# Recognition of a Halobacteriales glycerophosphodiester phosphodiesterase by a nanobody

Target sequence: MDLIAHRGFAGLSPENLPASFETAAETADAIEFDVRPCGTGDPVVFHDAVLDRLTDATGRVDATSPEELRSLSVLGTGTGVPTLDDALDAIPRSVAVEAELKHPDGVLAPETATAPDGGFVDTVVETLAATPHRVTVASFDPDLIAAVADRSRLPTALLTADGSGVDRAAELGCRRLHAPHEWLLAPDSGLIDRARDVGLDVYAWTVRRSETATALADRGVDGCIADWPDVVT

Starting nanobody (VHH): QVQLVESGGGLVQAGGSLRLSCTASGRISSSDSMAWFRQAPGKEREFLATVAGAYGGTYYMDSVKGRFTISRDKGKNTVYLQMDSLKPEDTAVYYCTAVVRDLDRELYWGQGTQVTVSS

Predicted complex (target, then binder):
């Protein structure tokens, strides 16, 4: 069962930073990080739509220049917000990459959501297609998945909160379905078998205990996204 | 950042009906998925039903299909579980859950509401 380092093992070291990726690469099969547009539309590695939780600054990431983002201190480390290129440069070629794409507006009500920014998706796809790493693009947003699939041959994964995501991921041409471990381990869920029947690999999130990882492996789950390296032995 | 409050639980005779409600507040929208789980004494949590926000539709486990109906009032961020033809084996704590697409890879849980079906 694959071990994916959630934001570079966020339980162990500061999330979404190059130094955390370098450390996570020692034990992980893949490193997951979050990608969103900054004020210029260029891709940066940062989970939240706003700066407030992870930096001393306030405001929206998508309204902040790359120069300002680079000057910040993420979680008091003295390291600024990385670019997508900075993240890729920190990860050895032997370690796979999972890039989770975030909607520019942070996914609010669908009635007010804008269509995916084609310039942001074009830049992400171009960068990820040029890197030597094995790459999968993941999102909760099926429109972002569709935009990536329209522009590239990069493998995609749908993050879902329910069993209805199986058919949607298949329709989108995804390779993987990512689901909560509680759903995959629920008695009589059938989610794993349904995903397999339509040709999807199944990955579980967010795994924090080794007995959870063991139970998932016994059910034939293909991988887990974890905050700690030692959930998988 | 997301709070889920369940209500509508109680004691009911076998064959009876109950309607559970769950109101969501915080950073959640009508495009986010909401679901119901239950946990009977000494058992693992069991997924029951979901209403998907982003791509629509409902999904039910076979154990409750045809007896339970999930629905959503988008204007109030409220999800309902209508439970008909209740059986003693439906006795459990019922939990509302949500996945918020823009937050974390986390399943958010309410506090639960007790349903007891007497024979």
């Amino acid at each position: 069962m694959d071990l994916i380092a959630h934001r570079g093992f966020a339980g162990l070291s500061p999330e979404n930073l190059p130094a955390s990726f370098e450390t996570a690469a020692e034990t992980a099969d893949a490193i997951e990080f979050d990608v969103r547009p900054c004020g210029t539309g260029d891709p940066v590695v940062f989970h939240d739509a706003v700066l407030d939780r992870l930096t001393d600054a306030t405001g929206r990431v998508d309204a902040t220049s790359p120069e300002e983002l680079r000057s910040l201190s993420v979680l008091g480390t003295g390291t600024g917000v990385p670019t997508l290129d900075d993240a890729l440069d920190a990860i050895p070629r032997s370690v796979a990459v999972e890039a989770e794409l975030k909607h520019p507006d942070g996914v609010l009500a669908p009635e007010t959501a804008t269509a995916p920014d084609g310039g942001f998706v074009d830049t992400v796809v171009e960068t990820l297609a040029a890197t030597p790493h094995r790459v999968t693009v993941a999102s909760f947003d099926p429109d972002l998945i569709a935009a990536v699939a329209d522009r590239s041959r990069l493998p995609t994964a749908l993050l879902t909160a329910d069993g209805s995501g199986v058919d949607r991921a298949a329709e989108l041409g995804c390779r993987r379905l990512h689901a909560p471990h509680e759903w995959l381990l629920a008695p009589d869920s059938g989610l794993i078998d349904r995903a397999r029947d339509v040709g999807l690999d199944v990955y579980a999130w967010t795994v924090r205990r080794s007995e959870t990882a063991t139970a998932l492996a016994d059910r034939g789950v293909d991988g887990c996204i974890a905050d700690w390296p030692d959930v998988v032995t | 950042q997301v709070q889920l409050v369940e209500s509508g639980g109680g004691l009911v005779q076998a064959g009876g009906s109950l309607r559970l409600s769950c109101t969501a507040s915080g950073r959640i929208s009508s495009s986010d998925s909401m679901a119901w789980f239950r946990q009977a004494p000494g058992k693992e949590r069991e997924f029951l039903a979901t209403v998907a926000g982003a791509y629509g539709g409902t999904y039910y486990m076979d154990s409750v299909k045809g007896r339970f109906t999930i629905s959503r009032d988008k204007g109030k961020n409220t999800v309902y579980l209508q439970m008909d033809s209740l059986k003693p084996e439906d006795t459990a704590v019922y939990y509302c859950t949500a996945v918020v697409r823009d937050l974390d890879r986390e399943l958010y849980w309410g506090q639960g509401t007790q349903v007891t079906v007497s024979s």

The site on the target, a glycerophosphodiester phosphodiesterase, combined an acidic cluster (E32, E98, E100) with aromatic F140 and W205 and basic R7, R36 and R208. It extended across the A161–G163 loop to helices bearing P142, R168, W183 and R194.

Residues are numbered sequentially along each chain, without an antibody numbering scheme. Every structure and every gain, loss or neutral effect described here was computed rather than measured.

## 1. S33F

The CDR1 substitution S33F was predicted to be beneficial, and the mutant became the working design. Serine had hydrogen-bonded to target D162, whereas phenylalanine lay against target F140, A161 and D162. Binder D102 also gained a hydrogen bond to the backbone of target V107, and binder R105 reached target H6. The broader packing plausibly outweighed the lost bond.

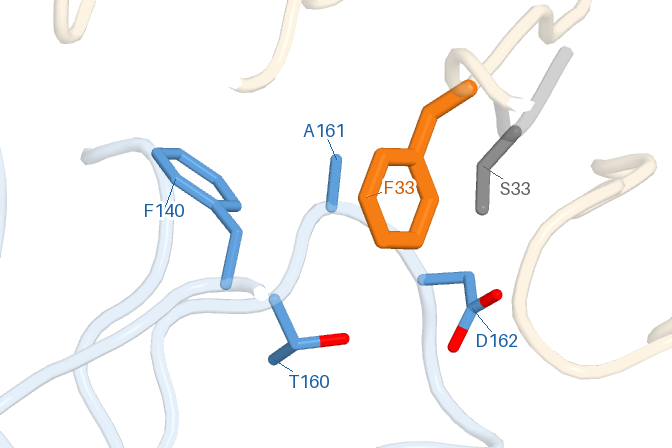
S33F beside target F140, T160, A161 and D162, with the old side chain gray, the new one orange and target residues blue. Each close-up shows one of several predicted models, with close polar atoms joined by dashes; a bond that most other predictions lack is treated as absent in the text.

## 2. Y55D

With Y55D in CDR2, the modelled interaction got stronger, and the substitution was kept. Tyrosine had rested on target P142, while aspartate found no lasting partner. The contacts did not explain the gain, although a negative charge near target R168 may have helped.

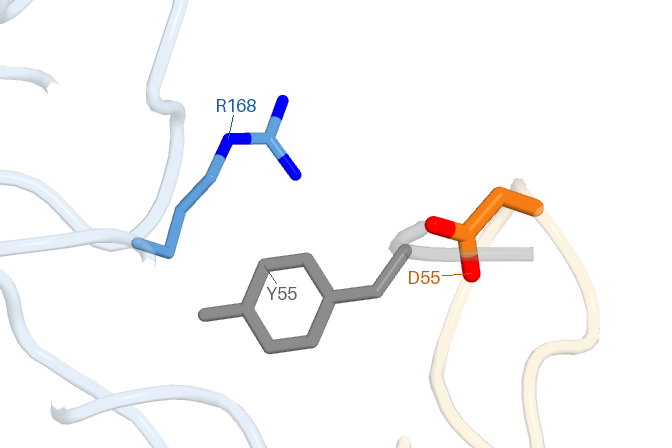
Y55D near target R168, with the old binder superimposed on the new pose.

## 3. A52S

A52S, also in CDR2, was predicted to stabilize the complex and was carried forward. Alanine had only grazed target D162, but serine settled against it. A small hydroxyl-bearing side chain was probably a better neighbour for that carboxylate than a methyl group.

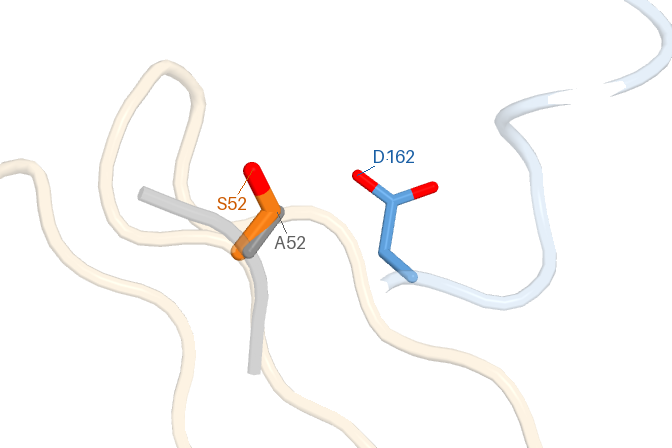
A52S beside target D162.

## 4. D102N

The CDR3 mutant D102N was expected to be a weaker binder than the working design and was set aside. Aspartate had formed salt bridges with target R36 and K102 and lain against target G106 and V107. Asparagine, similar in size but uncharged, made only glancing contacts, which suggested that the charge mattered. Binder S31 and S52 also lost their packing.

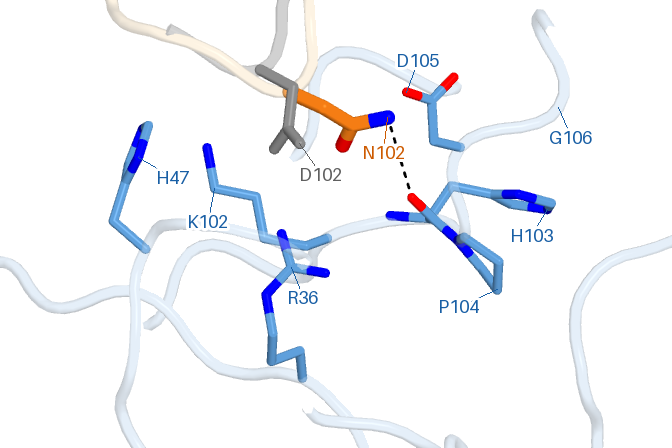
D102N among target R36, H47 and K102 through G106.

## 5. S29D

S29D in CDR1 was predicted to be neutral and was not adopted. Serine had merely brushed target V107 and P110, and aspartate made no persistent contact, consistent with a peripheral position. Binder T50 and S52 lost their packing against target D162 without evident cost.

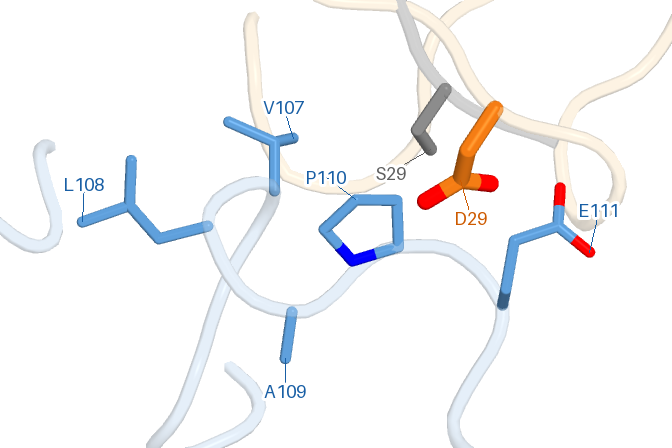
S29D near target V107 through E111.

## 6. Y59I

The CDR2 mutant Y59I was far inferior by the score, so tyrosine stayed. It had packed against target G163 and R194 and hydrogen-bonded to the latter. Isoleucine kept only the G163 contact, presumably because it lacked both the reach and the hydroxyl. Packing was also lost between binder S31 and target P110, and between binder W109 and target E182.

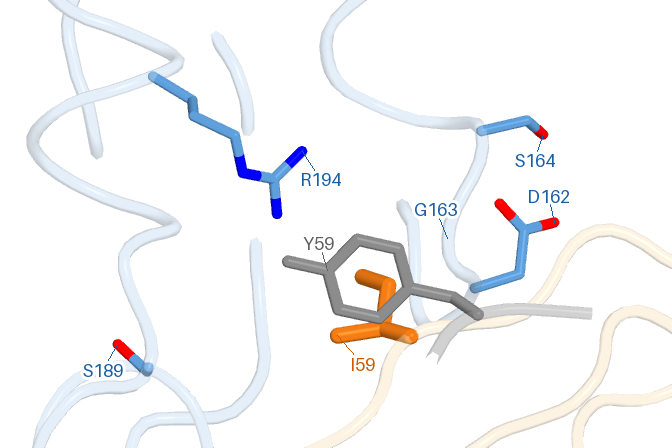
Y59I with target D162, G163, S164, S189 and R194.

## 7. R105N

R105N in CDR3 was predicted to destabilize the complex severely and was discarded. Arginine had formed salt bridges with target E32, E98 and E100 while nestling against target H6, L159 and W205. It had also hydrogen-bonded to target H178 and, through its backbone, to target T206. With asparagine, no reliable binding pose emerged. A short, neutral amide probably could neither reach the acidic cluster nor balance its charge.

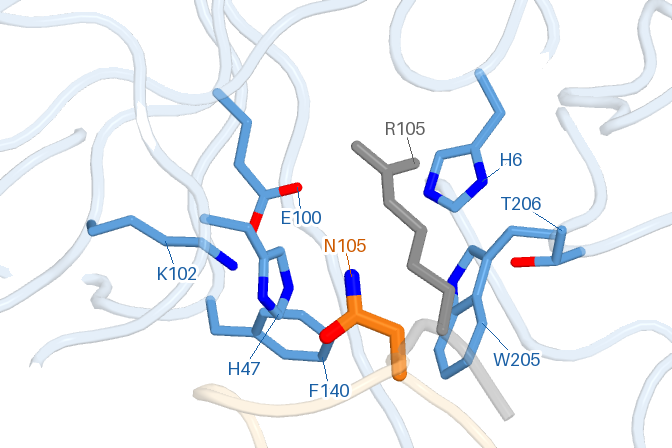
R105N with target H6, H47, E100, K102, F140, W205 and T206.

## 8. Y59T

Y59T was predicted to be deleterious, leaving the working design unchanged. Like isoleucine, threonine preserved the contact with target G163 but gave up target R194. Binder S31 and M61 also lost their packing against target P110 and S189, respectively. A hydroxyl on a short side chain apparently could not replace that of tyrosine. The contacts did not establish why the penalty was smaller than for isoleucine.

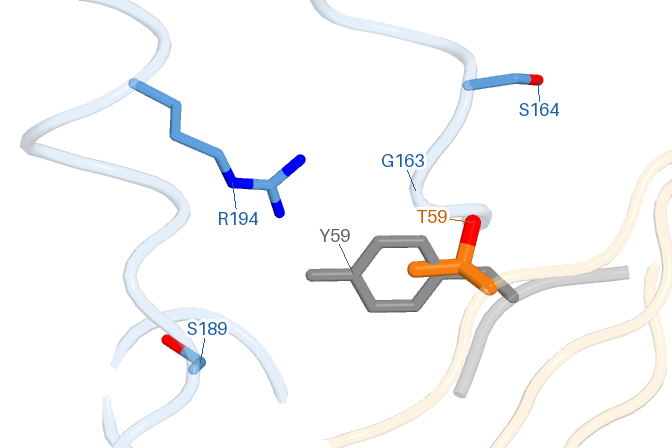
Y59T with target G163, S164, S189 and R194.

## 9. A54Y

The CDR2 mutant A54Y was expected to be a stronger binder and became the working design. Alanine had made no sustained contact. Tyrosine packed against target P142 and R168 and hydrogen-bonded to the backbone of target F140. Proline and arginine both offer good surfaces for an aromatic ring, and engaging them probably more than repaid the lost contact between binder F37 and target E182.

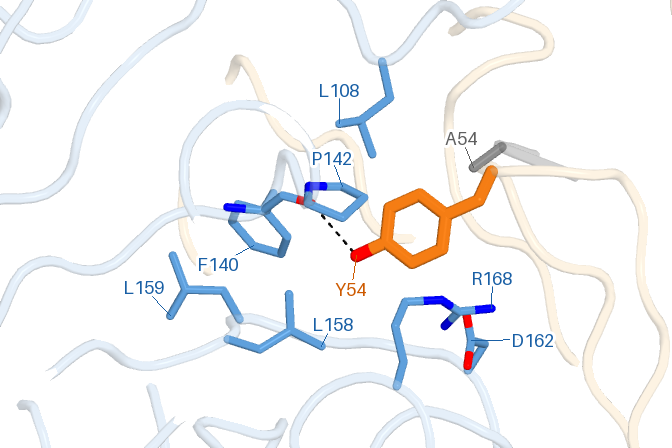
A54Y among target residues including F140, P142, D162 and R168.

## 10. S31Q

S31Q in CDR1 left the modelled interaction essentially unchanged and was not retained. Serine had skimmed target V107, L108 and A109, and glutamine only skimmed target P110. The longer side chain seemed to find nothing to grip along this loop.

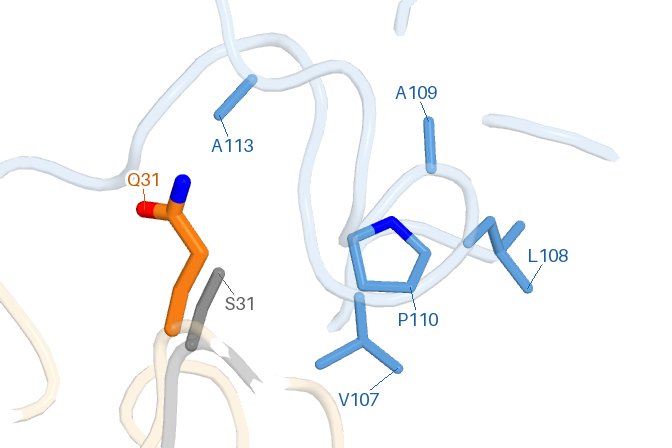
S31Q beside target V107 through P110 and A113.

## 11. R101N

With R101N in CDR3, the modelled interaction got much weaker, and arginine was retained. It had lain against target L108 and F140. Asparagine kept the F140 contact and hydrogen-bonded to target K102 and, through its backbone, to target H47, but no longer reached L108.

In CDR2, binder Y59 gained a contact with target S164, but binder T50 lost its hydrogen bond to target G163, and binder S52 lost both its bond and its packing with target D162. The new polar contacts apparently could not make up for the missing long side chain and the loosening of CDR2.

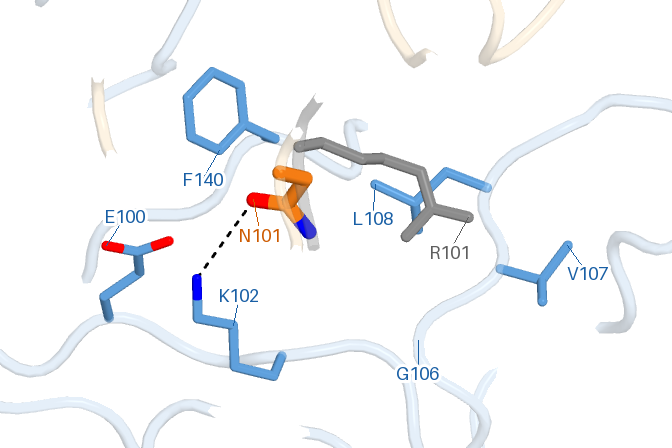
R101N with target E100, K102, G106, V107, L108 and F140.

## 12. E106L

E106L in CDR3 was predicted to be strongly deleterious and was dropped. Glutamate had formed a salt bridge with target R208, whereas leucine made only marginal contact with target W205 and R208. The likely cost was an ion pair given up without useful nonpolar packing in return. Binder S52 also lost its packing against target D162, and binder Y54 its bond to the backbone of target F140.

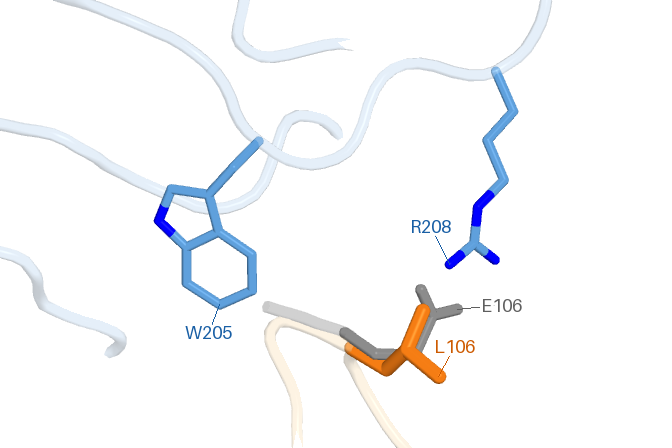
E106L beside target W205 and R208.

## 13. F33S, T50S and D102E

The mutant combining F33S, T50S and D102E was superior by the score, and all three substitutions were carried forward. The restored binder S33 gave up target F140, stayed against target A161 and D162, and regained its hydrogen bond to D162. Binder S50 kept threonine's packing against target D162 and its bond to the G163 backbone, but lost target W183. Binder E102 formed a salt bridge with target R36, where aspartate had by then only rested on target G106.

Elsewhere, binder Y54 exchanged its bond to target F140 for a bond and packing with target D143. Binder S52 lost its packing against target D162, and binder R105 its bond to target H178. Because the substitutions came together, the gain could not be assigned to any one, nor did it show that serine alone surpassed phenylalanine.

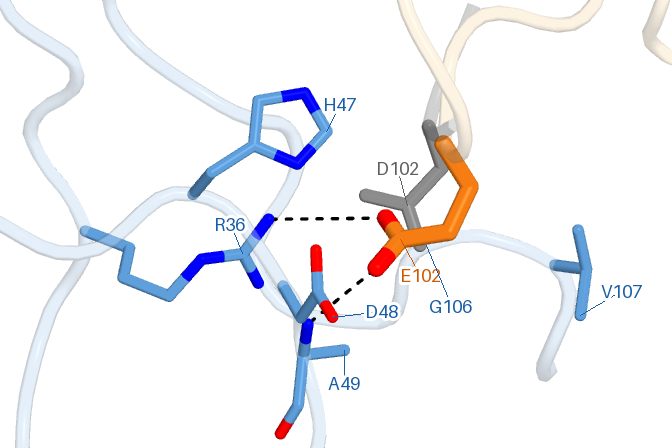
D102E with target R36, H47, D48, A49, G106 and V107.

## 14. D32N

D32N in CDR1 was predicted to be neutral, and the working design stood. Neither residue engaged the target steadily. Binder R27 gained a salt bridge with target D105, and binder E102 traded its bridge to target R36 for packing against D105. Binder L103 lost its backbone bond to target H47. These shifts may have offset one another.

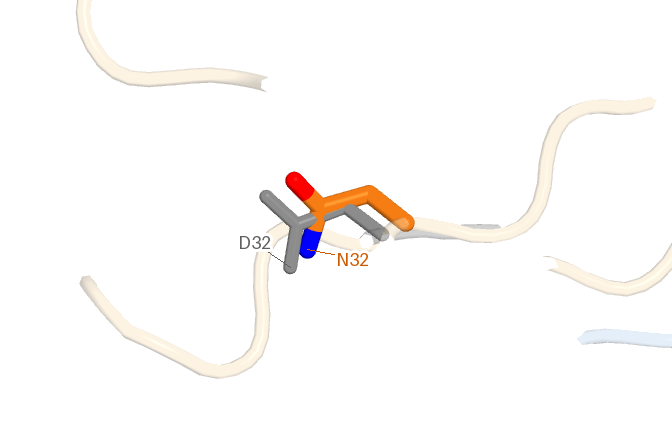
D32N, with no target residue close enough to be drawn.

## The resulting design

Best design overall: QVQLVESGGGLVQAGGSLRLSCTASGRISSSDSMAWFRQAPGKEREFLASVSGYDGGTYYMDSVKGRFTISRDKGKNTVYLQMDSLKPEDTAVYYCTAVVRELDRELYWGQGTQVTVSS

This design differed from the start by T50S, A52S, A54Y, Y55D and D102E, and was expected to be a much stronger binder. In its confidently modelled interface, binder D55 formed a salt bridge with target R168, and binder S52 hydrogen-bonded to target D162.

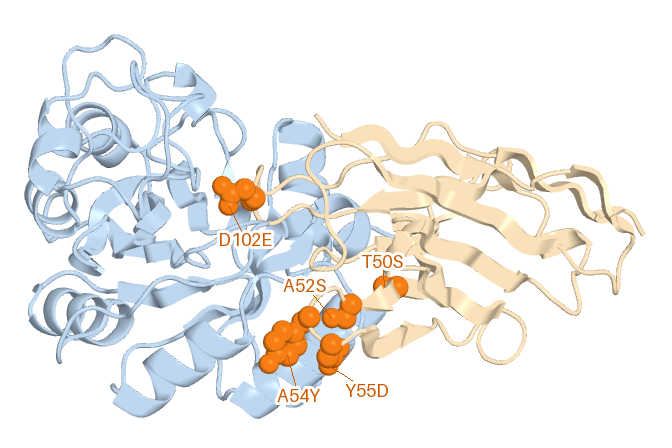
The whole final complex, with the target pale blue, the binder pale orange and side chains that differ from the start as orange spheres.

## What this target wants from a binder

The predictions favored a CDR3 matched to the target's charges: arginine at binder position 105 for the acidic cluster, glutamate at 106 for target R208, and an acidic residue at 102 for target R36. They also favored the long arginine at 101 against target F140. Binder D104 paired with target R7, binder V99 met target F140 and W205, and framework F37 and F47 covered target W183, although these positions were never varied.

In CDR2, the predictions favored tyrosines at 54 and 59, reaching target P142 and R194 respectively, aspartate at 55 near target R168, and small hydroxyl-bearing residues at 50 and 52 beside target D162. In CDR1, position 33 accommodated phenylalanine or serine in the contexts tried, while the substitutions at 29, 31 and 32 made little difference. The changes to avoid, by these predictions, were neutralizing binder positions 101, 102, 105 or 106 and replacing binder Y59 with a shorter side chain.